# Nanobody recognition of a planctomycete S-adenosyl-L-methionine hydroxide adenosyltransferase

## The covered surface

The patch of target beneath this nanobody is built mainly from strands and loops, with a small helical contribution. An exposed methionine lies near its middle, flanked by prolines on one side and by a mixture of charged and greasy residues on the other. The target is an S-adenosyl-L-methionine hydroxide adenosyltransferase from Planctomycetia, and the chain modelled here may be only one domain of it. All structures and binding outcomes below are computational estimates drawn from predicted interfaces; none has been measured.

Target sequence: MANRIDGQVTAIDSFGNLITDITREMLAGVPTDETVGVYCDEHETRGIFNAYADQPPMTLIALIGAQDCLELAIVEDSAKIMLGVRVGTPVQVKW

Starting nanobody sequence: EVQLVESGGGVVQPGGSLRLSCVASRINYILENMAWYRQTPGNQRDWLATITLSGRIYYADSVKGRFTVSRDNAKNTVYLQMNSLRPEDTALYYCRDLLRPYWGQGTLVTVSS

Predicted starting complex, target first:
Amino acid sequence: MANRIDGQVTAIDSFGNLITDITREMLAGVPTDETVGVYCDEHETRGIFNAYADQPPMTLIALIGAQDCLELAIVEDSAKIMLGVRVGTPVQVKW
Amino acid sequence: EVQLVESGGGVVQPGGSLRLSCVASRINYILENMAWYRQTPGNQRDWLATITLSGRIYYADSVKGRFTVSRDNAKNTVYLQMNSLRPEDTALYYCRDLLRPYWGQGTLVTVSS
Repeated sequence: MANRIDGQVTAIDSFGNLITDITREMLAGVPTDETVGVYCDEHETRGIFNAYADQPPMTLIALIGAQDCLELAIVEDSAKIMLGVRVGTPVQVKW
Repeated sequence: EVQLVESGGGVVQPGGSLRLSCVASRINYILENMAWYRQTPGNQRDWLATITLSGRIYYADSVKGRFTVSRDNAKNTVYLQMNSLRPEDTALYYCRDLLRPYWGQGTLVTVSS
């Protein structure tokens, strides 16, 4: 059986981070390590962090943000600008 | 499937230089924000340098002044010029696309003691 959650970008915060409708509850039982892929448009990142991760500059990461929803961010930059996406853009989690 | 292919590794004496290259396995895959890492056995991969598609550059403190990252967008290739090499630079060197999780198999650099 395929392990998959579909959602979308619902908001963009003041830092340019992409907030999705994929909740912490929906992610219950989903691994957080590199076996999990998070996809947005033509870009992908592996793993889901609990907080803003200490990753190299310009890295796409996925995390669970302050609103208990999955977010996509670019370390030291704007994910909205870098990825060129908008509210409504599909986001998928696959494991 | 896209694979990243590193090349240019080898055996070099301390104080020597090497230039590593990174390409994608498919012609239509454009390298975006690219980074170089290295790994010794039993350790995590260490980040060394990042170069963005637009040419912004970042270095880890451990390699500033000795290593230079660059790219040739016409050839869709990213490079790591390594100068003043030391035995502790011996490692498997990888490139990575920071917006997509592709790694290559790495290219081995051995700095003989």

Residues are numbered sequentially along each chain, not by an antibody scheme.

The target's Met58 is the hub. In the starting model, the binder's Asn33 (CDR1), Thr50, Thr52, Arg56 and Tyr58 (CDR2) and Leu98 (CDR3) all touch it. Framework Trp47 rests on the target's Pro56 and Pro57, and Arg56 also forms a salt bridge with the target's Asp77. Along CDR3, the backbones of Leu98 and Leu99 hydrogen-bond to those of the target's Leu60 and Glu44. Each step below alters the template, meaning the best design so far.

## Asn33, Leu98 and the neighbouring loops

The first step places leucine in place of Asn33. This CDR1 asparagine packs against the target's Met58 and uses its side chain to hydrogen-bond to that residue's backbone. What the mutation is predicted to do to binding, relative to the template, is reduce it severely. The model offers no dependable placement for the new side chain. Leucine is similar in size but cannot form the hydrogen bond, which probably matters here. The template stays unchanged.

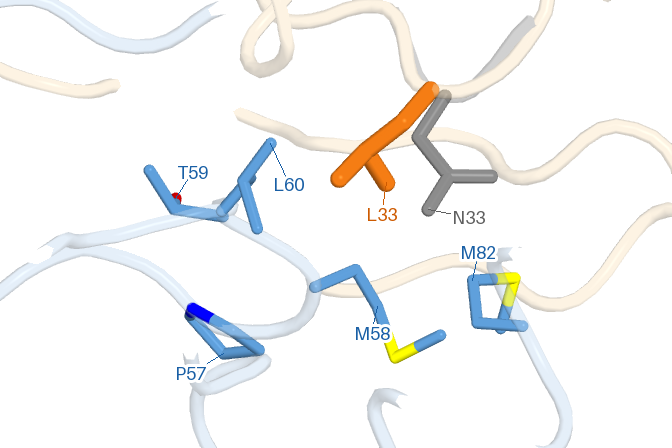
Close-up of leucine in place of Asn33, laid onto the earlier design's pose, with the old side chain in gray, the new one in orange and the target's Pro57, Met58, Thr59, Leu60 and Met82 in blue. The close-ups each come from a single predicted structure, whose polar contacts are dashed; the text counts only contacts that most of the models share.

The second step combines lysine in place of Asn33 with phenylalanine in place of both Leu98 and Leu99. Leu98 packs on the target's Met58 and Thr59, while Leu99 sits against His43 and Leu83. One would expect this triple variant to bind the target far more weakly than the template. Again no trustworthy interface emerges, so the three mutations cannot be told apart. Larger aromatic rings may crowd the space the leucines occupy. The template is kept.

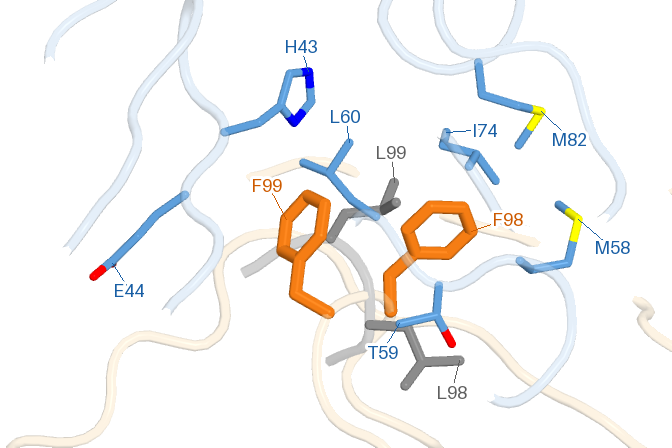
Close-up of phenylalanine in place of Leu98 and Leu99, with the target's His43, Glu44, Met58, Thr59, Leu60, Ile74 and Met82.

The third step puts threonine in place of Ile57, a CDR2 residue with no steady contact to the target. The predicted affinity conferred by this mutation roughly equals that of the template. Threonine makes no steady contact either, which fits a position that plays little direct part in the interface. The mutation is not carried forward.

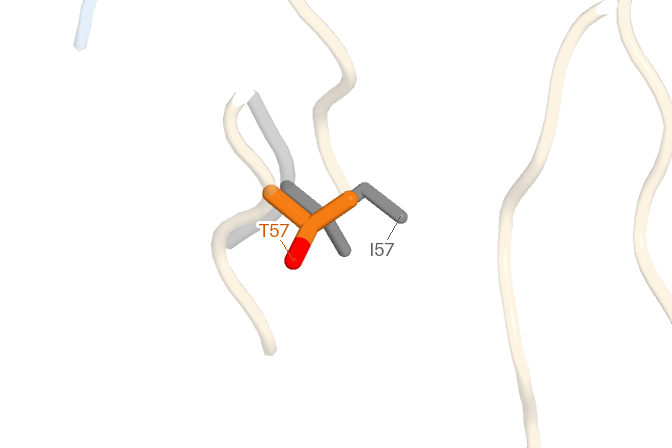
Close-up of threonine in place of Ile57, where no target residue is close enough to be drawn.

The fourth step tests histidine in place of Leu98, whose side chain covers Met58 and Thr59 of the target. The way I see it, this mutation is a predicted loss for binding, plain but not extreme. Histidine gains hydrogen bonds to Thr59 and to the backbone of Pro57, packs on Pro56 and Thr59, and keeps the backbone pairing with Leu60. It gives up Met58, however, and the binder's Arg100 lets go of His43. A polar ring is probably a poorer partner for the methionine than leucine is. Leu98 stays.

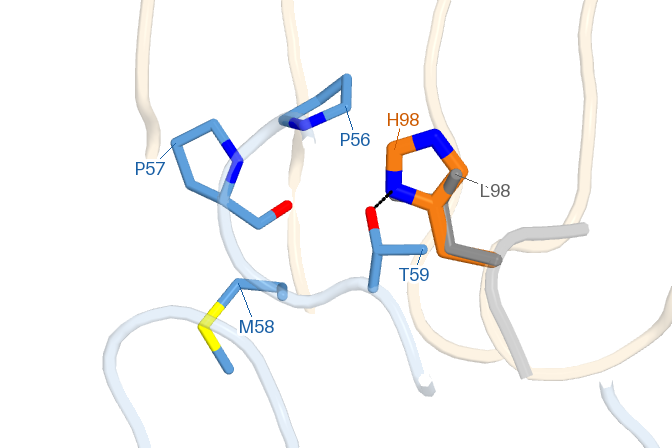
Close-up of histidine in place of Leu98, with the target's Pro56, Pro57, Met58 and Thr59.

## From His43 to Asp77

The fifth step brings together threonine in place of Glu32, asparagine in place of Arg56 and valine in place of Leu98. Glu32 hydrogen-bonds to and packs on the target's His43, Arg56 pairs with Asp77 and touches Met58, and Leu98 covers Met58 and Thr59. This variant is likely to bind the target far less avidly than the template. With no reliable pose, the damage cannot be assigned, though asparagine certainly lacks the charge needed to pair with Asp77. All three mutations are dropped.

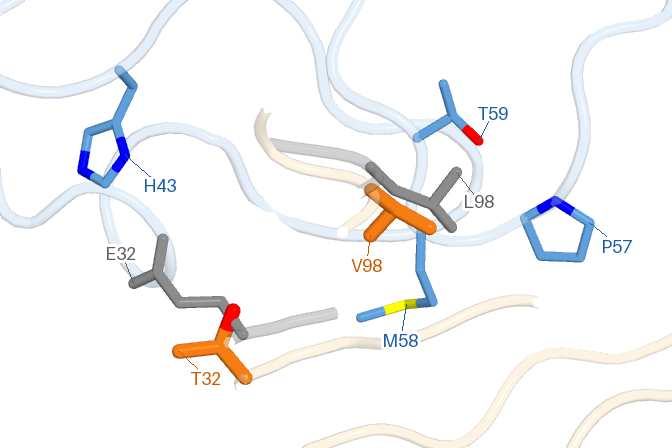
Close-up of valine in place of Leu98 and threonine in place of Glu32, with the target's His43, Pro57, Met58 and Thr59.

The sixth step returns to CDR1 with glycine in place of Asn33, the residue that holds Met58 through both packing and a hydrogen bond. What it is predicted to do to binding, relative to the template, is again reduce it severely. The model finds no convincing arrangement. Glycine has no side chain with which to replace either contact, a likely reason for the loss. Asn33 remains.

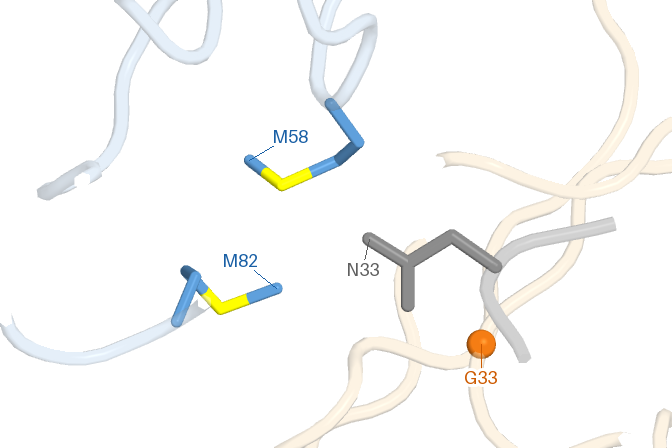
Close-up of glycine in place of Asn33, with the target's Met58 and Met82.

The seventh step changes three CDR3 residues: glutamine in place of Arg96, phenylalanine in place of Leu98 and histidine in place of Leu99. Arg96 only grazes the target's Thr59, whereas the two leucines pack on Met58, Thr59, His43 and Leu83. One would expect the variant to bind the target much more weakly than the template. No dependable contacts are predicted, and the mutations cannot be separated. Exchanging greasy Leu99 for a polar ring may contribute. The template is unchanged.

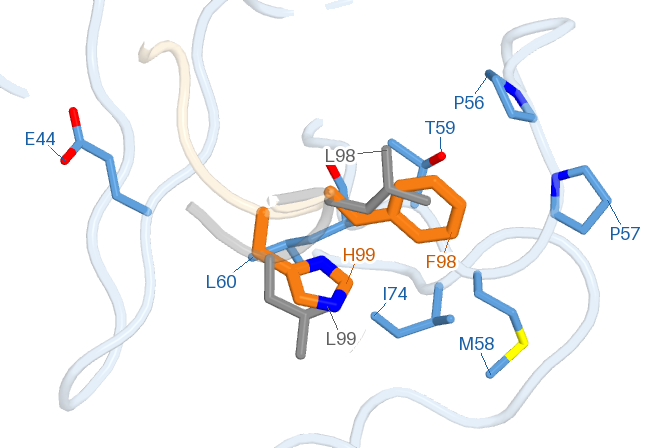
Close-up of histidine in place of Leu99 and phenylalanine in place of Leu98, laid onto the earlier design's pose, with the target's Glu44, Pro56, Pro57, Met58, Thr59, Leu60 and Ile74.

## The acidic stretch around Glu42 and Glu44

The eighth step joins arginine in place of Glu32, histidine in place of Tyr58 and tryptophan in place of Pro101. Glu32 contacts the target's His43, Tyr58 packs on Pro57 and Met58, and Pro101 touches Glu44 and Arg46. The predicted affinity conferred by the trio exceeds that of the template. Arg32 now forms a salt bridge with Glu42 and still hydrogen-bonds to His43. Trp101 spreads over Glu34, Glu44, Thr45 and Arg46 and adds a backbone pairing with Glu44, while His58 keeps only Pro57. Placing a positive charge beside Glu42 plausibly helps, but the step does not isolate any one mutation. All three enter the template.

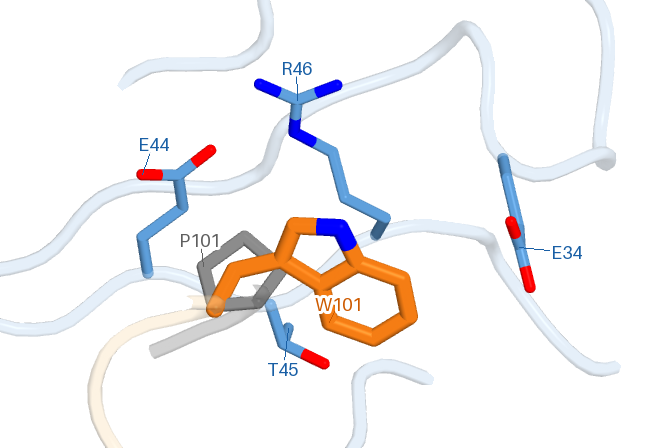
Close-up of tryptophan in place of Pro101, with the target's Glu34, Glu44, Thr45 and Arg46.

The ninth step applies tyrosine in place of Arg32, isoleucine in place of Thr50 and serine in place of Arg100. In the template these residues meet Glu42 and His43, Met58, and Glu42 respectively. The way I see it, the combination is predicted to be a non-event for binding. Tyr32 hydrogen-bonds to Glu42 and packs on it and His43, Ile50 covers Pro57 as well as Met58, and Ser100 has only glancing contacts. Tyrosine's hydroxyl and ring may partly stand in for the lost charge. None of the three is adopted.

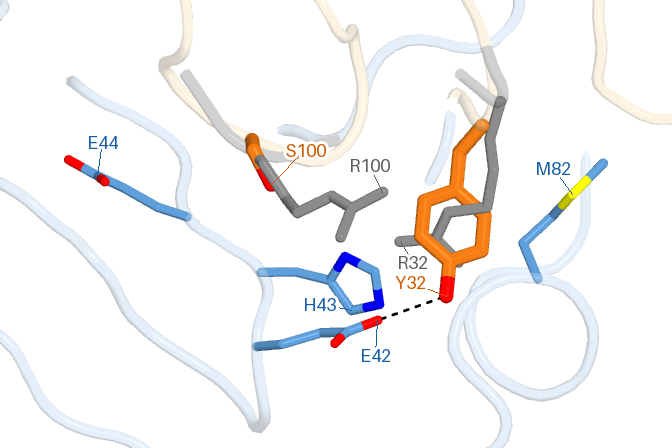
Close-up of tyrosine in place of Arg32 and serine in place of Arg100, with the target's Glu42, His43, Glu44 and Met82.

The tenth step sets valine in place of Thr52, serine in place of Arg56 and glutamine in place of Trp101. Thr52 packs on Met58, Arg56 also reaches Asp77, and Trp101 spans Glu34 to Arg46. This variant is likely to bind the target less avidly than the template. Val52 keeps its methionine contact, but Ser56 has no steady partner and Gln101 retains only Thr45 and a hydrogen bond to the backbone of Glu44. The lost salt bridge and the smaller CDR3 contact are both plausible causes. The template stands.

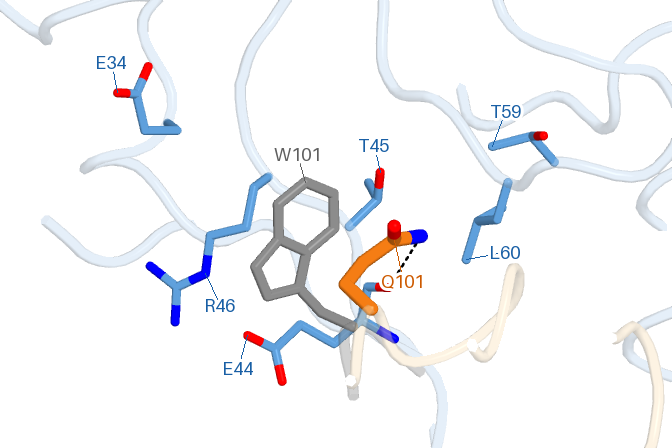
Close-up of glutamine in place of Trp101, with the target's Glu34, Glu44, Thr45, Arg46, Thr59 and Leu60.

The eleventh step uses lysine in place of Arg32, leucine in place of Arg56 and leucine in place of Arg100. The originals engage Glu42 and His43, Met58 and Asp77, and Glu42. What the variant is predicted to do to binding, relative to the template, is reduce it drastically. Lys32 preserves the salt bridge with Glu42, but Leu56 merely brushes Met58 and Leu100 turns to His43. Asn33 also loses its hold on Met58. Removing two positive charges near acidic target residues probably hurts, though their shares are unknown. Nothing is carried forward.

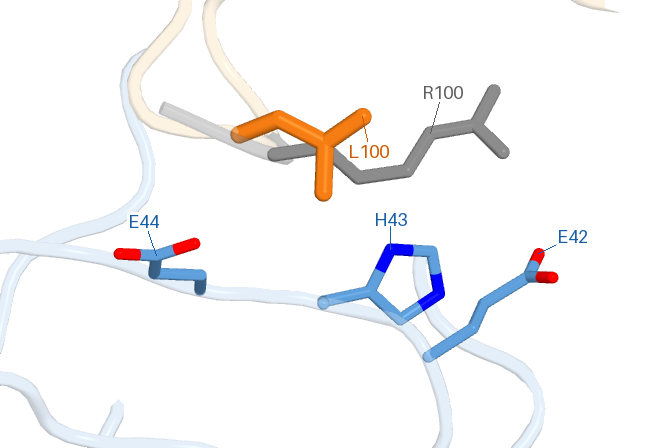
Close-up of leucine in place of Arg100, with the target's Glu42, His43 and Glu44.

## CDR2 over Met58, CDR3 beside Leu83

The twelfth step makes a single mutation, valine in place of Thr52, the CDR2 residue resting on the target's Met58. One would expect this variant to bind the target more tightly than the template. The listed contact is the same, so the contacts alone do not explain the gain. Valine is close to threonine in size but less polar, which may suit the methionine better. Val52 joins the template.

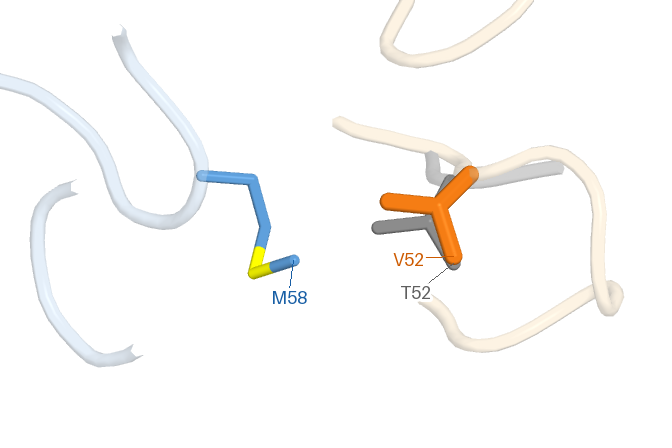
Close-up of valine in place of Thr52, with the target's Met58.

The thirteenth step combines histidine in place of Arg96, phenylalanine in place of Leu99 and histidine in place of Arg100. Arg96 barely meets Thr59, Leu99 packs on Leu83, and Arg100 packs on Glu42. The predicted affinity conferred by the set trails that of the template. Phe99 reaches His43, Leu60, Ile74, Met82 and Leu83, and His100 hydrogen-bonds to Glu42. Yet Arg32 loses its salt bridge, Asn33 its hydrogen bond and Arg56 its packing on Met58. The added bulk of phenylalanine may be paid for by these losses. The template is retained.

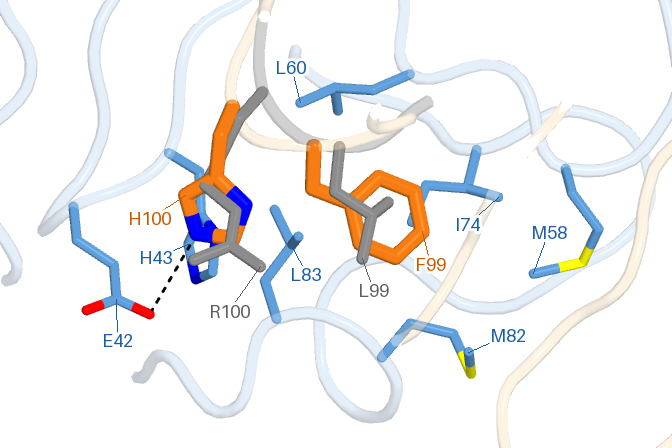
Close-up of phenylalanine in place of Leu99 and histidine in place of Arg100, with the target's Glu42, His43, Met58, Leu60, Ile74, Met82 and Leu83.

## Position 101 and the Asn33 anchor

The fourteenth step pairs isoleucine in place of Val52 with threonine in place of Ile57 and serine in place of Trp101. Val52 packs on Met58, Ile57 touches nothing steadily, and Trp101 covers Glu34, Glu44, Thr45 and Arg46. The way I see it, the change is predicted to be neutral for binding. Ile52 still packs on Met58, and Ser101 keeps the backbone pairing with Glu44 and some contact with Arg46. Small, uncharged serine seems tolerable here, unless another mutation offsets a cost. The template does not change.

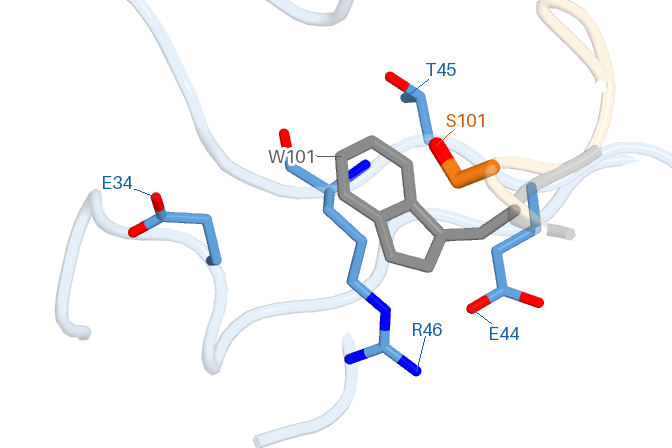
Close-up of serine in place of Trp101, with the target's Glu34, Glu44, Thr45 and Arg46.

The fifteenth step repeats leucine in place of Asn33, now in the improved template, where the asparagine hydrogen-bonds to the backbone of Met58. This variant is likely to bind the target far less avidly than the template. Leu33 does pack on Met58, but the hydrogen bond is gone. Arg56 leaves Met58, and Leu98 loses Thr59 and its backbone pairing with Leu60. Greasy contact evidently does not replace the polar one in the prediction. Asn33 stays.

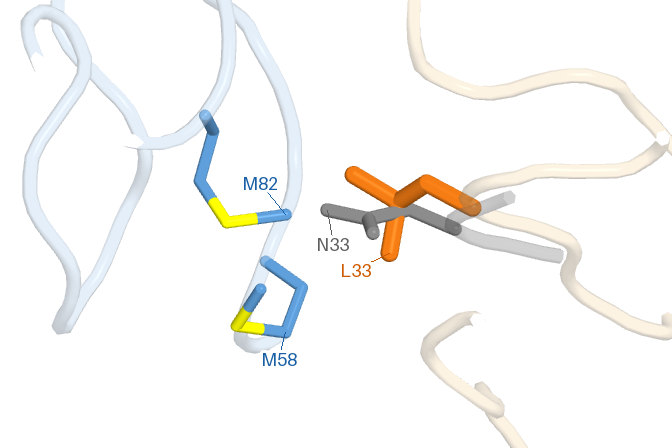
Close-up of leucine in place of Asn33 in the later template, with the target's Met58 and Met82.

The sixteenth step places aspartate in place of Trp101, the broad CDR3 contact across Glu34, Glu44, Thr45 and Arg46. What it is predicted to do to binding, relative to the template, is reduce it severely. Asp101 packs only on Arg46 and loses the backbone pairing with Glu44, even though Arg100 gains a salt bridge with Glu42. A negative charge near Glu34 and Glu44 is a likely source of repulsion. Trp101 is kept.

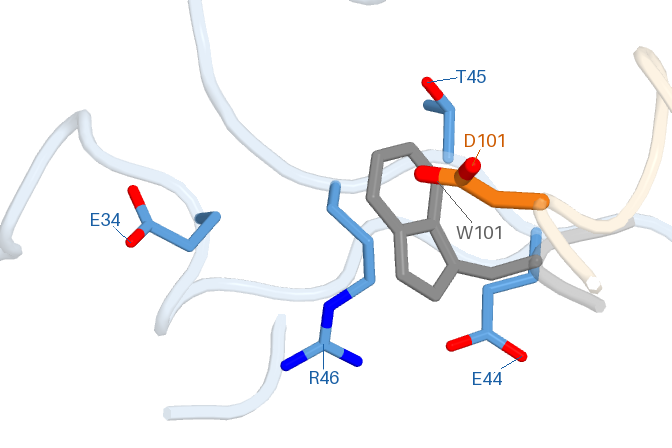
Close-up of aspartate in place of Trp101, with the target's Glu34, Glu44, Thr45 and Arg46.

## The complete interface

The best design overall is the starting nanobody with Arg32, Val52, His58 and Trp101. Its predicted binding is far better than that of the start.

Final nanobody sequence: EVQLVESGGGVVQPGGSLRLSCVASRINYILRNMAWYRQTPGNQRDWLATIVLSGRIHYADSVKGRFTVSRDNAKNTVYLQMNSLRPEDTALYYCRDLLRWYWGQGTLVTVSS

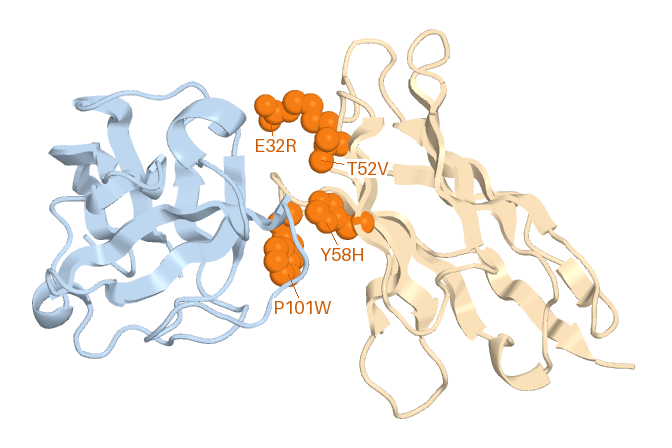
The whole final complex, with the target in pale blue, the binder in pale orange and the side chains that differ from the start shown as orange spheres.

## What this target wants from a binder

The predictions favor a binder that treats Met58 as its anchor. Position 33 needs asparagine: leucine and glycine each fail alone, and lysine fails in company. Position 52 favors a greasy, branched side chain, with valine the clear choice and isoleucine apparently acceptable. Leucine suits position 98, where histidine alone is worse and phenylalanine and valine appear only in losing combinations. Leucine is also the safer choice at position 99, although its replacements were never tested singly.

Around the anchor, the target's acidic residues reward positive or neutral partners. Arginine at 32 meets Glu42, and tyrosine may serve as well. Arginine at 56 meets Asp77, and every combination that removes it loses, though none isolates it. At position 101, tryptophan gives the widest contact and serine may be tolerated, but aspartate should be avoided. Position 100 is less clear, since serine is tolerated in one combination while leucine and histidine occur in losing ones. The separate value of histidine at 58 is unknown, and position 57 appears free to vary.